# Design review of a nanobody against a Ligilactobacillus ruminis helix-turn-helix protein

Target sequence: MLNLNELKAERIRRGYSVEGLAQKMGHRKDWIYRRESGQATLGAYEFIEICQAMGCTEEETFSLFARLSHNWDKKGEDNLIHQ

Starting nanobody sequence: QVQLQESGGGLVMTGGSLRLSCAVSGRYLGFFSFAWFRQAPGKEREFVSGMSVARGRTYSADSVKDRFTISRDKTKNTVYLQMNSLKPEDTAVYYCAAVLIGGGRYIPRESEYDYWGQGTQVTVSS

In silico complex, binder last:
Amino acid sequence: MLNLNELKAERIRRGYSVEGLAQKMGHRKDWIYRRESGQATLGAYEFIEICQAMGCTEEETFSLFARLSHNWDKKGEDNLIHQ
Amino acid sequence: QVQLQESGGGLVMTGGSLRLSCAVSGRYLGFFSFAWFRQAPGKEREFVSGMSVARGRTYSADSVKDRFTISRDKTKNTVYLQMNSLKPEDTAVYYCAAVLIGGGRYIPRESEYDYWGQGTQVTVSS
Repeated sequence: MLNLNELKAERIRRGYSVEGLAQKMGHRKDWIYRRESGQATLGAYEFIEICQAMGCTEEETFSLFARLSHNWDKKGEDNLIHQ
Repeated sequence: QVQLQESGGGLVMTGGSLRLSCAVSGRYLGFFSFAWFRQAPGKEREFVSGMSVARGRTYSADSVKDRFTISRDKTKNTVYLQMNSLKPEDTAVYYCAAVLIGGGRYIPRESEYDYWGQGTQVTVSS
């Protein structure tokens, strides 16, 4: 389960409104809100595109994904699958 | 979408070496995790070696840990599997697999890989 509040917090920290970010990406005004609220599915491609629209670097994108997923944490090695 | 194509398979003597290549094309390639799997005749497909999307950390199955190395050349968009000290039991079809951001895991499970190549045959003779 994704912690969508981390996506919302990052958008706010970077100064984007939900409507403004959606329109910047070429989507209807509610597009971001629906994905932040869980009303629409946030897929991995959509997550990357949102981050790019917010000006995230590759490293910032990976860091944010780790916070959303709880399975991608540098300090959370106990969440890793041992091979 | 992403396309994967393996190459470099063939016939090799026991104790020999071989390097497999996986040519990768598509969008957002820097955000993909990659792995090699293999399937021997009459057996289920098994994990061989994988590379995380972040930091380039690699992991290999215990049976190949000291002999096989996964690597990536971002400038050529190619993933490699270097296979050394080959044994007859390494005979299999080898598959390259990929998933965007690793499916929410540092090391994705086999079921999480969305994109697969067609495979390349490796045959190790005595």

The target was a helix-turn-helix domain-containing protein from Ligilactobacillus ruminis, or possibly one domain of it. The site centred on a hydrophobic helical surface formed by target Ala44, Tyr45, Ile48, Phe62 and Phe65, with several glutamates nearby. The starting nanobody covered it with Tyr28 and Phe31 of CDR1, Val53 and Ala54 of CDR2, and Leu100 and Ile101 of CDR3. Numbering is sequential, not by an antibody scheme.

Nothing was measured in a laboratory: the structures were predicted, and each effect was judged from the modelled interface. Every mutant was made from the best nanobody so far, the incumbent, and compared with it.

1. Tyr59→Leu and Tyr106→Met left predicted affinity about the same. In CDR2, Leu59 grazed target Ile81, whereas the tyrosine had no lasting partner. In CDR3, position 106 moved from target Leu80 to Asn79. The pose shifted and binder Arg55 gained a salt bridge to target Asp73, without net benefit, so the starting design stayed.

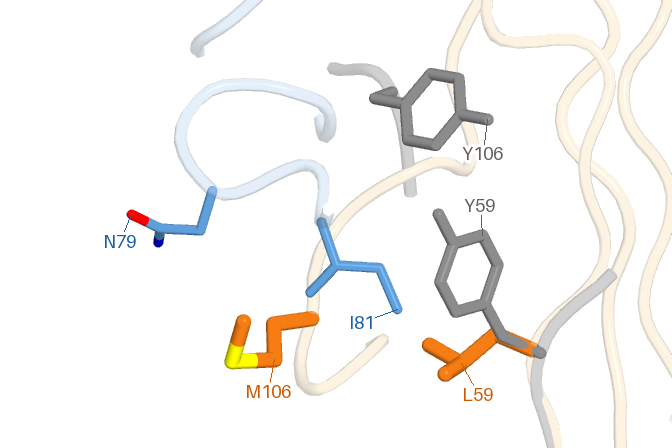
Tyr59→Leu and Tyr106→Met near target Asn79 and Ile81, with the old binder laid onto the new pose (old side chains gray, new ones orange, target residues blue). Throughout, dashed lines are the polar contacts of just the one model drawn; the discussion ignores those that don't recur across predictions.

2. Ala54→Lys with Pro108→Tyr made little difference to predicted affinity and was not kept. Ala54 had rested against target Phe62, while the long, charged lysine only brushed target Trp72 in a shifted pose. Neither residue at CDR3 position 108 made a consistent contact.

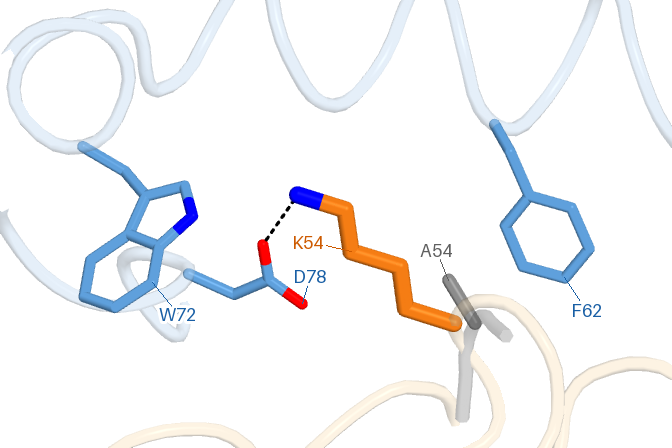
Ala54→Lys with target Phe62, Trp72 and Asp78.

3. Leu100→Ile and Ile101→Leu increased predicted affinity, and this mutant became the incumbent. Position 100 still lay against target Ala44, Tyr45 and Ile48. Position 101 kept target Ile48 and Phe65 and added Ala44 and Phe47 as the pose adjusted. Leucine branches farther from the backbone than isoleucine and may have fitted this hydrophobic patch better, although neither mutation was tested alone.

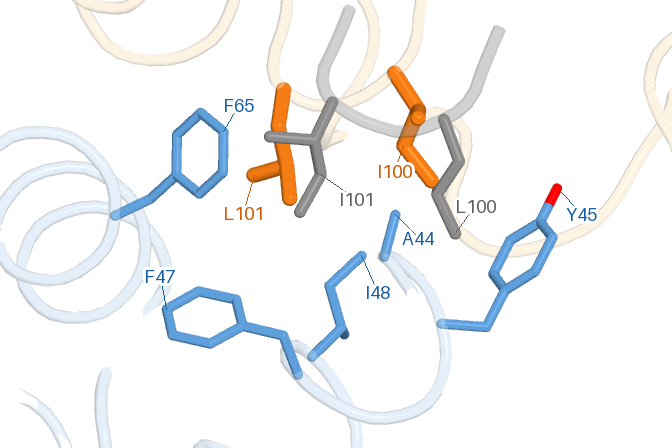
Leu100→Ile and Ile101→Leu with target Ala44, Tyr45, Phe47, Ile48 and Phe65.

4. With Arg55→Lys and Ile100→Lys, predicted affinity decreased sharply. No reliable pose emerged. Arg55 had no stable partner in the incumbent, but Ile100 sat on target Ala44, Tyr45 and Ile48. Placing a charge on that largely nonpolar surface was the likelier cause.

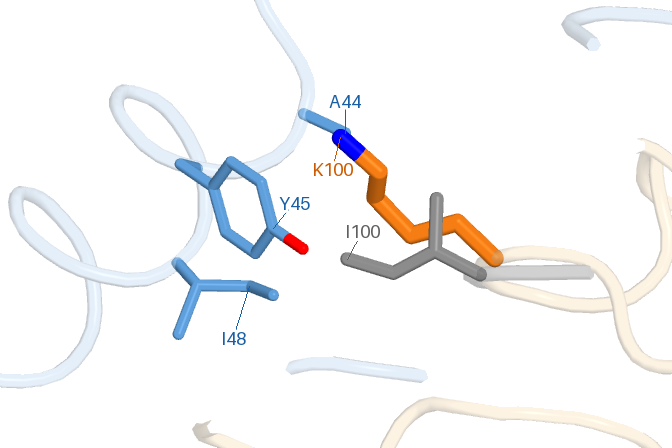
Ile100→Lys, laid onto the earlier pose, with target Ala44, Tyr45 and Ile48.

5. Arg27→Met and Phe31→Asn caused a large decrease in predicted affinity, and the nanobody could not be placed with confidence. Arg27 had formed a salt bridge with target Glu49, and Phe31 had covered target Ile48, Glu58 and Thr61. Methionine lacks the charge and asparagine the broad ring, so either CDR1 change could have mattered.

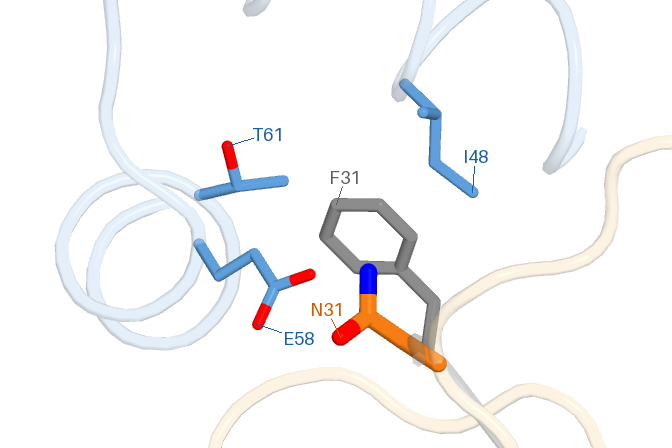
Phe31→Asn, laid onto the earlier pose, with target Ile48, Glu58 and Thr61.

6. Leu101→Ile with Gly103→Ala greatly decreased predicted affinity, leaving the pose uncertain. Leu101 had touched target Ala44, Phe47, Ile48 and Phe65, while Gly103 had no regular contact. The result fitted a preference for leucine at 101, but alanine might also have restricted a CDR3 conformation that glycine allowed.

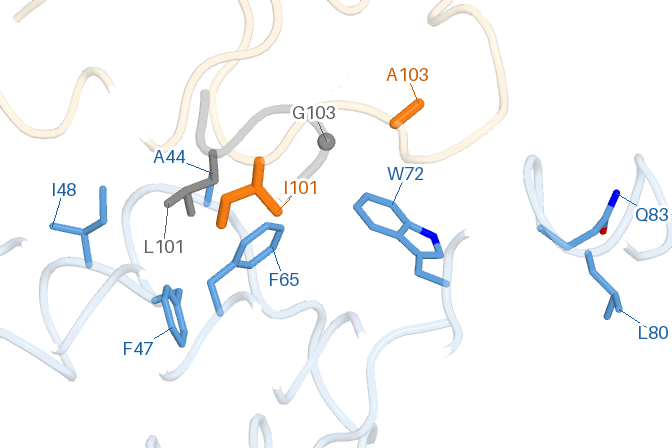
Leu101→Ile and Gly103→Ala with target Ala44, Phe47, Ile48, Phe65 and Trp72.

7. After Phe31→Ser and Gly104→Ala, predicted affinity decreased steeply and no convincing complex was modelled. Small, polar serine probably could not replace the ring against target Ile48, Glu58 and Thr61, echoing mutant 5. Gly104 had no persistent contact in the incumbent, though its flexibility may have counted.

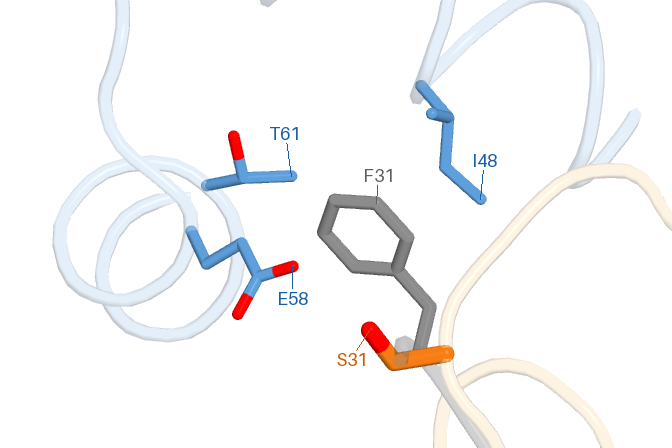
Phe31→Ser, laid onto the earlier pose, with target Ile48, Glu58 and Thr61.

8. Ile100→Trp and Leu101→Val brought a large decrease in predicted affinity, with no dependable pose. Together the old residues had covered target Ala44, Tyr45, Phe47, Ile48 and Phe65. Both replacements were hydrophobic, which suggested that shape mattered too: tryptophan may have crowded the surface, or valine fallen short of it.

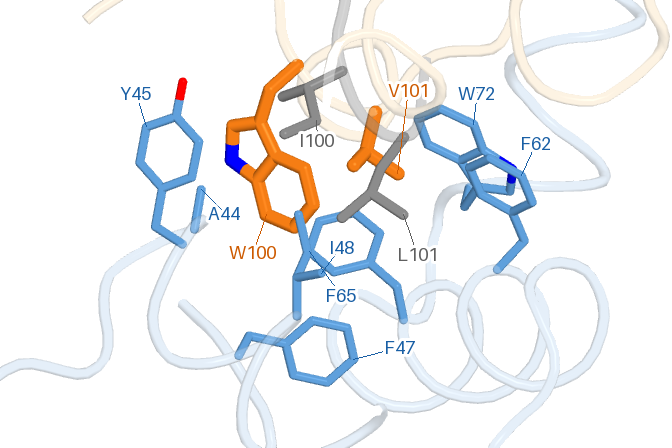
Ile100→Trp and Leu101→Val with target Ala44, Tyr45, Phe47, Ile48, Phe62 and Phe65.

9. With Phe32→Trp and Arg109→Lys, predicted affinity held roughly level and the incumbent stayed. Either ring at CDR1 position 32 only skimmed target Tyr45. In CDR3, Lys109 lay against target Asn79 in place of arginine's salt bridge to target Asp78, and binder Arg27 gained contact with target Tyr45. That salt bridge appeared dispensable, or its loss was offset.

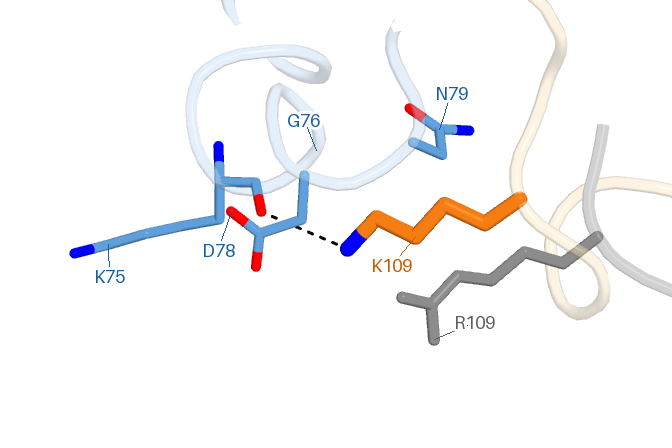
Arg109→Lys with target Lys75, Gly76, Asp78 and Asn79.

10. Ala54→Pro and Asp114→Ser produced an increase in predicted affinity, and both were carried forward. Pro54 kept the contact with target Phe62, while target Glu77 gained a salt bridge from binder Arg55 and packing from binder Tyr106. Proline may have stiffened CDR2 in a useful shape. CDR3 position 114 had no steady partner before or after, but removing its charge could have contributed.

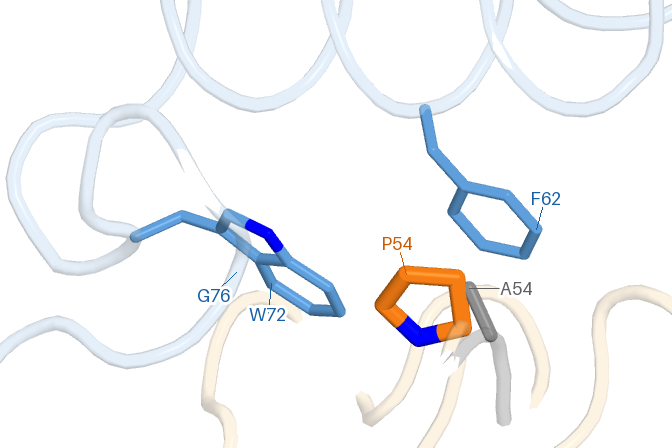
Ala54→Pro with target Phe62, Trp72 and Gly76, the old binder laid onto the new pose.

11. Val53→Gly with Thr58→Ile decreased predicted affinity severely and left the placement unresolved. Val53 had leaned on target Phe62, whereas Thr58 made no sustained contact. Glycine removed that side chain and may have loosened CDR2, although an indirect effect of Ile58 could not be excluded.

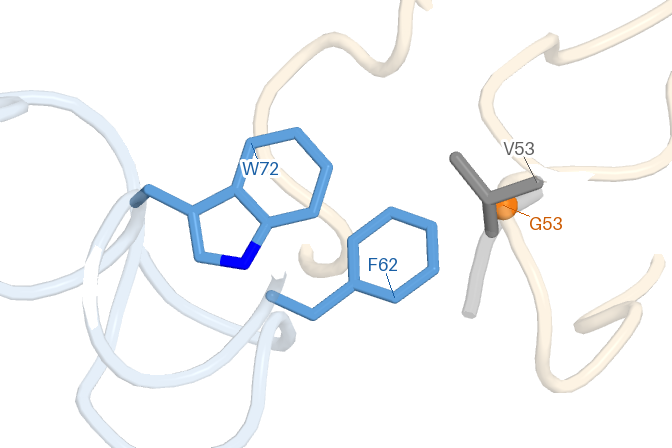
Val53→Gly, laid onto the earlier pose, with target Phe62 and Trp72.

12. For Ile100→Thr and Tyr115→His, the decrease in predicted affinity was large. Ile100 had covered target Ala44, Tyr45 and Ile48, and Tyr115 of CDR3 had grazed target Tyr45. The mutant adopted a different pose, with Thr100 against target Glu58 and His115 hydrogen-bonded to it. The more polar pair seemed less suited to the hydrophobic patch.

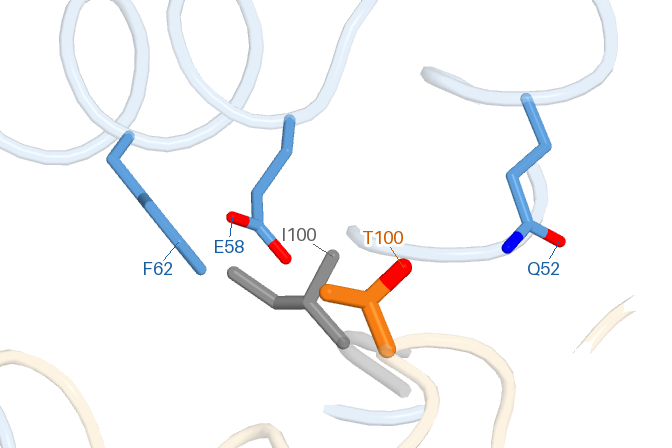
Ile100→Thr with target Gln52, Glu58 and Phe62, the old binder laid onto the new pose.

13. Tyr28→Ser and Phe31→Asn sharply decreased predicted affinity, and no trustworthy pose remained. Tyr28 had spanned target Tyr45, Ile48, Glu49 and Gln52, hydrogen-bonding to the last. Phe31 had met target Ile48, Glu58, Thr61 and Phe62. Short polar side chains presumably could not replace this aromatic cover.

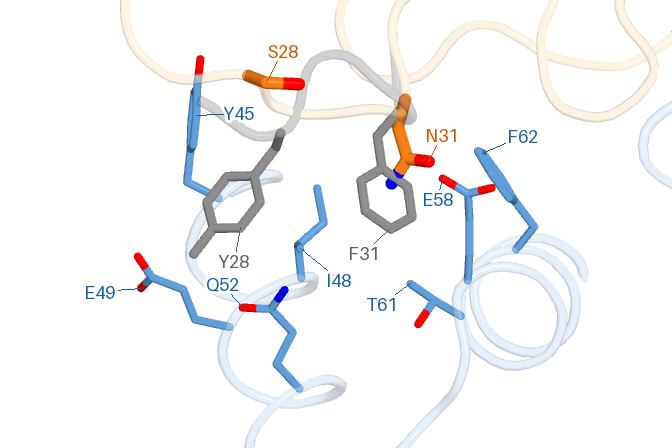
Tyr28→Ser and Phe31→Asn, laid onto the earlier pose, with target Tyr45, Ile48, Glu49, Gln52, Glu58, Thr61 and Phe62.

14. With Pro108→Tyr and Tyr115→Trp, predicted affinity increased, giving a new incumbent. The contacts did not explain why. Position 108 still had no regular partner, Trp115 touched target Tyr45 as lightly as tyrosine had, and binder Tyr106 lost its contact with target Glu77 as the pose shifted. Tyr108 had also appeared in the neutral mutant 2, but in another background, so neither mutation could take the credit.

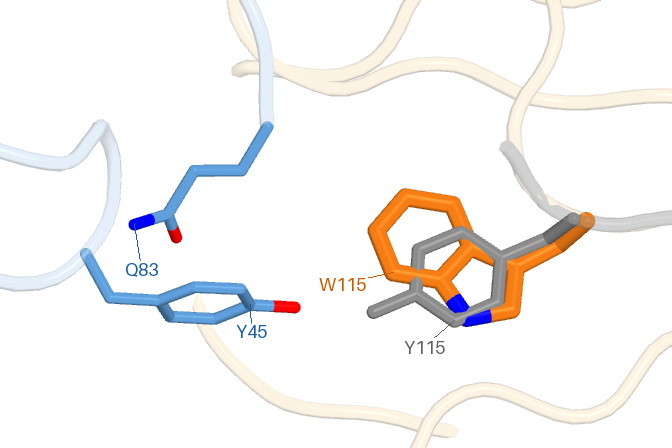
Tyr115→Trp with target Tyr45 and Gln83.

15. Ile100→Phe and Glu112→Thr led to a steep decrease in predicted affinity. Phe100 retained target Ala44, Tyr45 and Ile48, but its neighbour Leu101 lost target Ala44, perhaps displaced by the larger ring. CDR3 position 112 also gave up a faint contact with target His82.

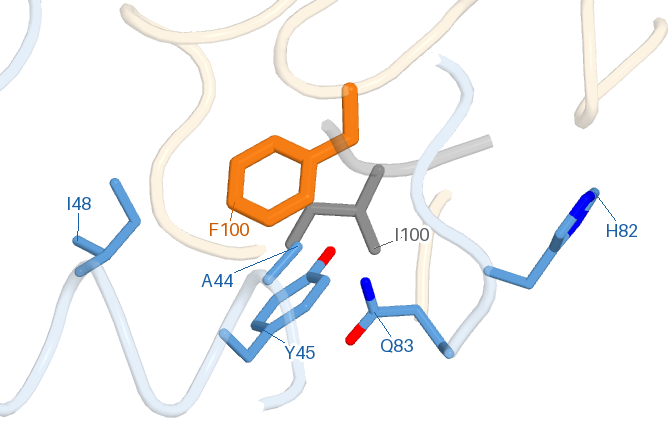
Ile100→Phe with target Ala44, Tyr45, Ile48, His82 and Gln83.

16. Val53→Gln with Glu112→Ser decreased predicted affinity. In a shifted pose, Gln53 still met target Phe62, though a flexible amide may have suited that ring less than compact valine. Position 112 traded a glancing contact with target His82 for one with Leu80. Mutant 15 had also lost Glu112, so that loss may have contributed to both results.

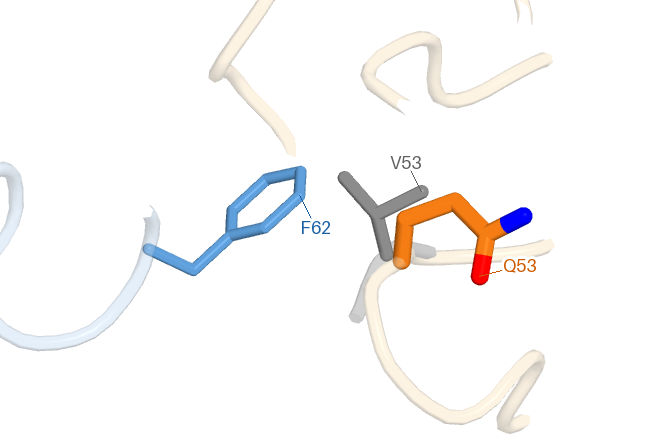
Val53→Gln with target Phe62, the old binder laid onto the new pose.

The best design overall was mutant 14, which carried Ala54→Pro, Leu100→Ile, Ile101→Leu, Pro108→Tyr, Asp114→Ser and Tyr115→Trp. Its predicted affinity was far above that of the starting nanobody, and its interface was modelled with confidence.

Final nanobody sequence: QVQLQESGGGLVMTGGSLRLSCAVSGRYLGFFSFAWFRQAPGKEREFVSGMSVPRGRTYSADSVKDRFTISRDKTKNTVYLQMNSLKPEDTAVYYCAAVILGGGRYIYRESEYSWWGQGTQVTVSS

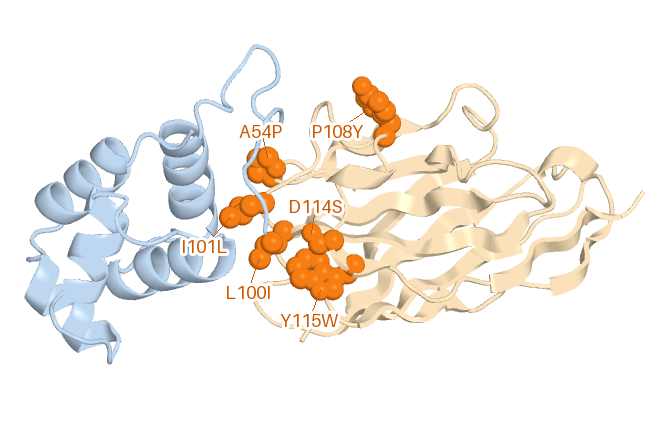
The whole final complex, with the target pale blue, the binder pale orange and side chains that differ from the start as orange spheres.

The predictions favored closely fitted hydrophobic cover around target Ile48 and Phe62. In CDR1, that meant aromatic rings at binder positions 28 and 31, beside Arg27 paired with target Glu49. In CDR2, it meant compact, nonpolar Val53 and Pro54 on target Phe62, with Arg55 reaching target Glu77. In CDR3, it meant branched aliphatic residues: isoleucine at 100 on target Ala44, Tyr45 and Ile48, and leucine at 101 on target Ala44, Ile48, Phe62 and Phe65. Binder Tyr108, Ser114 and Trp115 accompanied gains without clear contact roles.

The predictions disfavored mutants with small polar residues at binder positions 28 or 31, glycine or glutamine at 53, charged, polar or aromatic residues at 100, or isoleucine or valine at 101. Because every mutation came in a pair, these preferences for single positions remained inferences.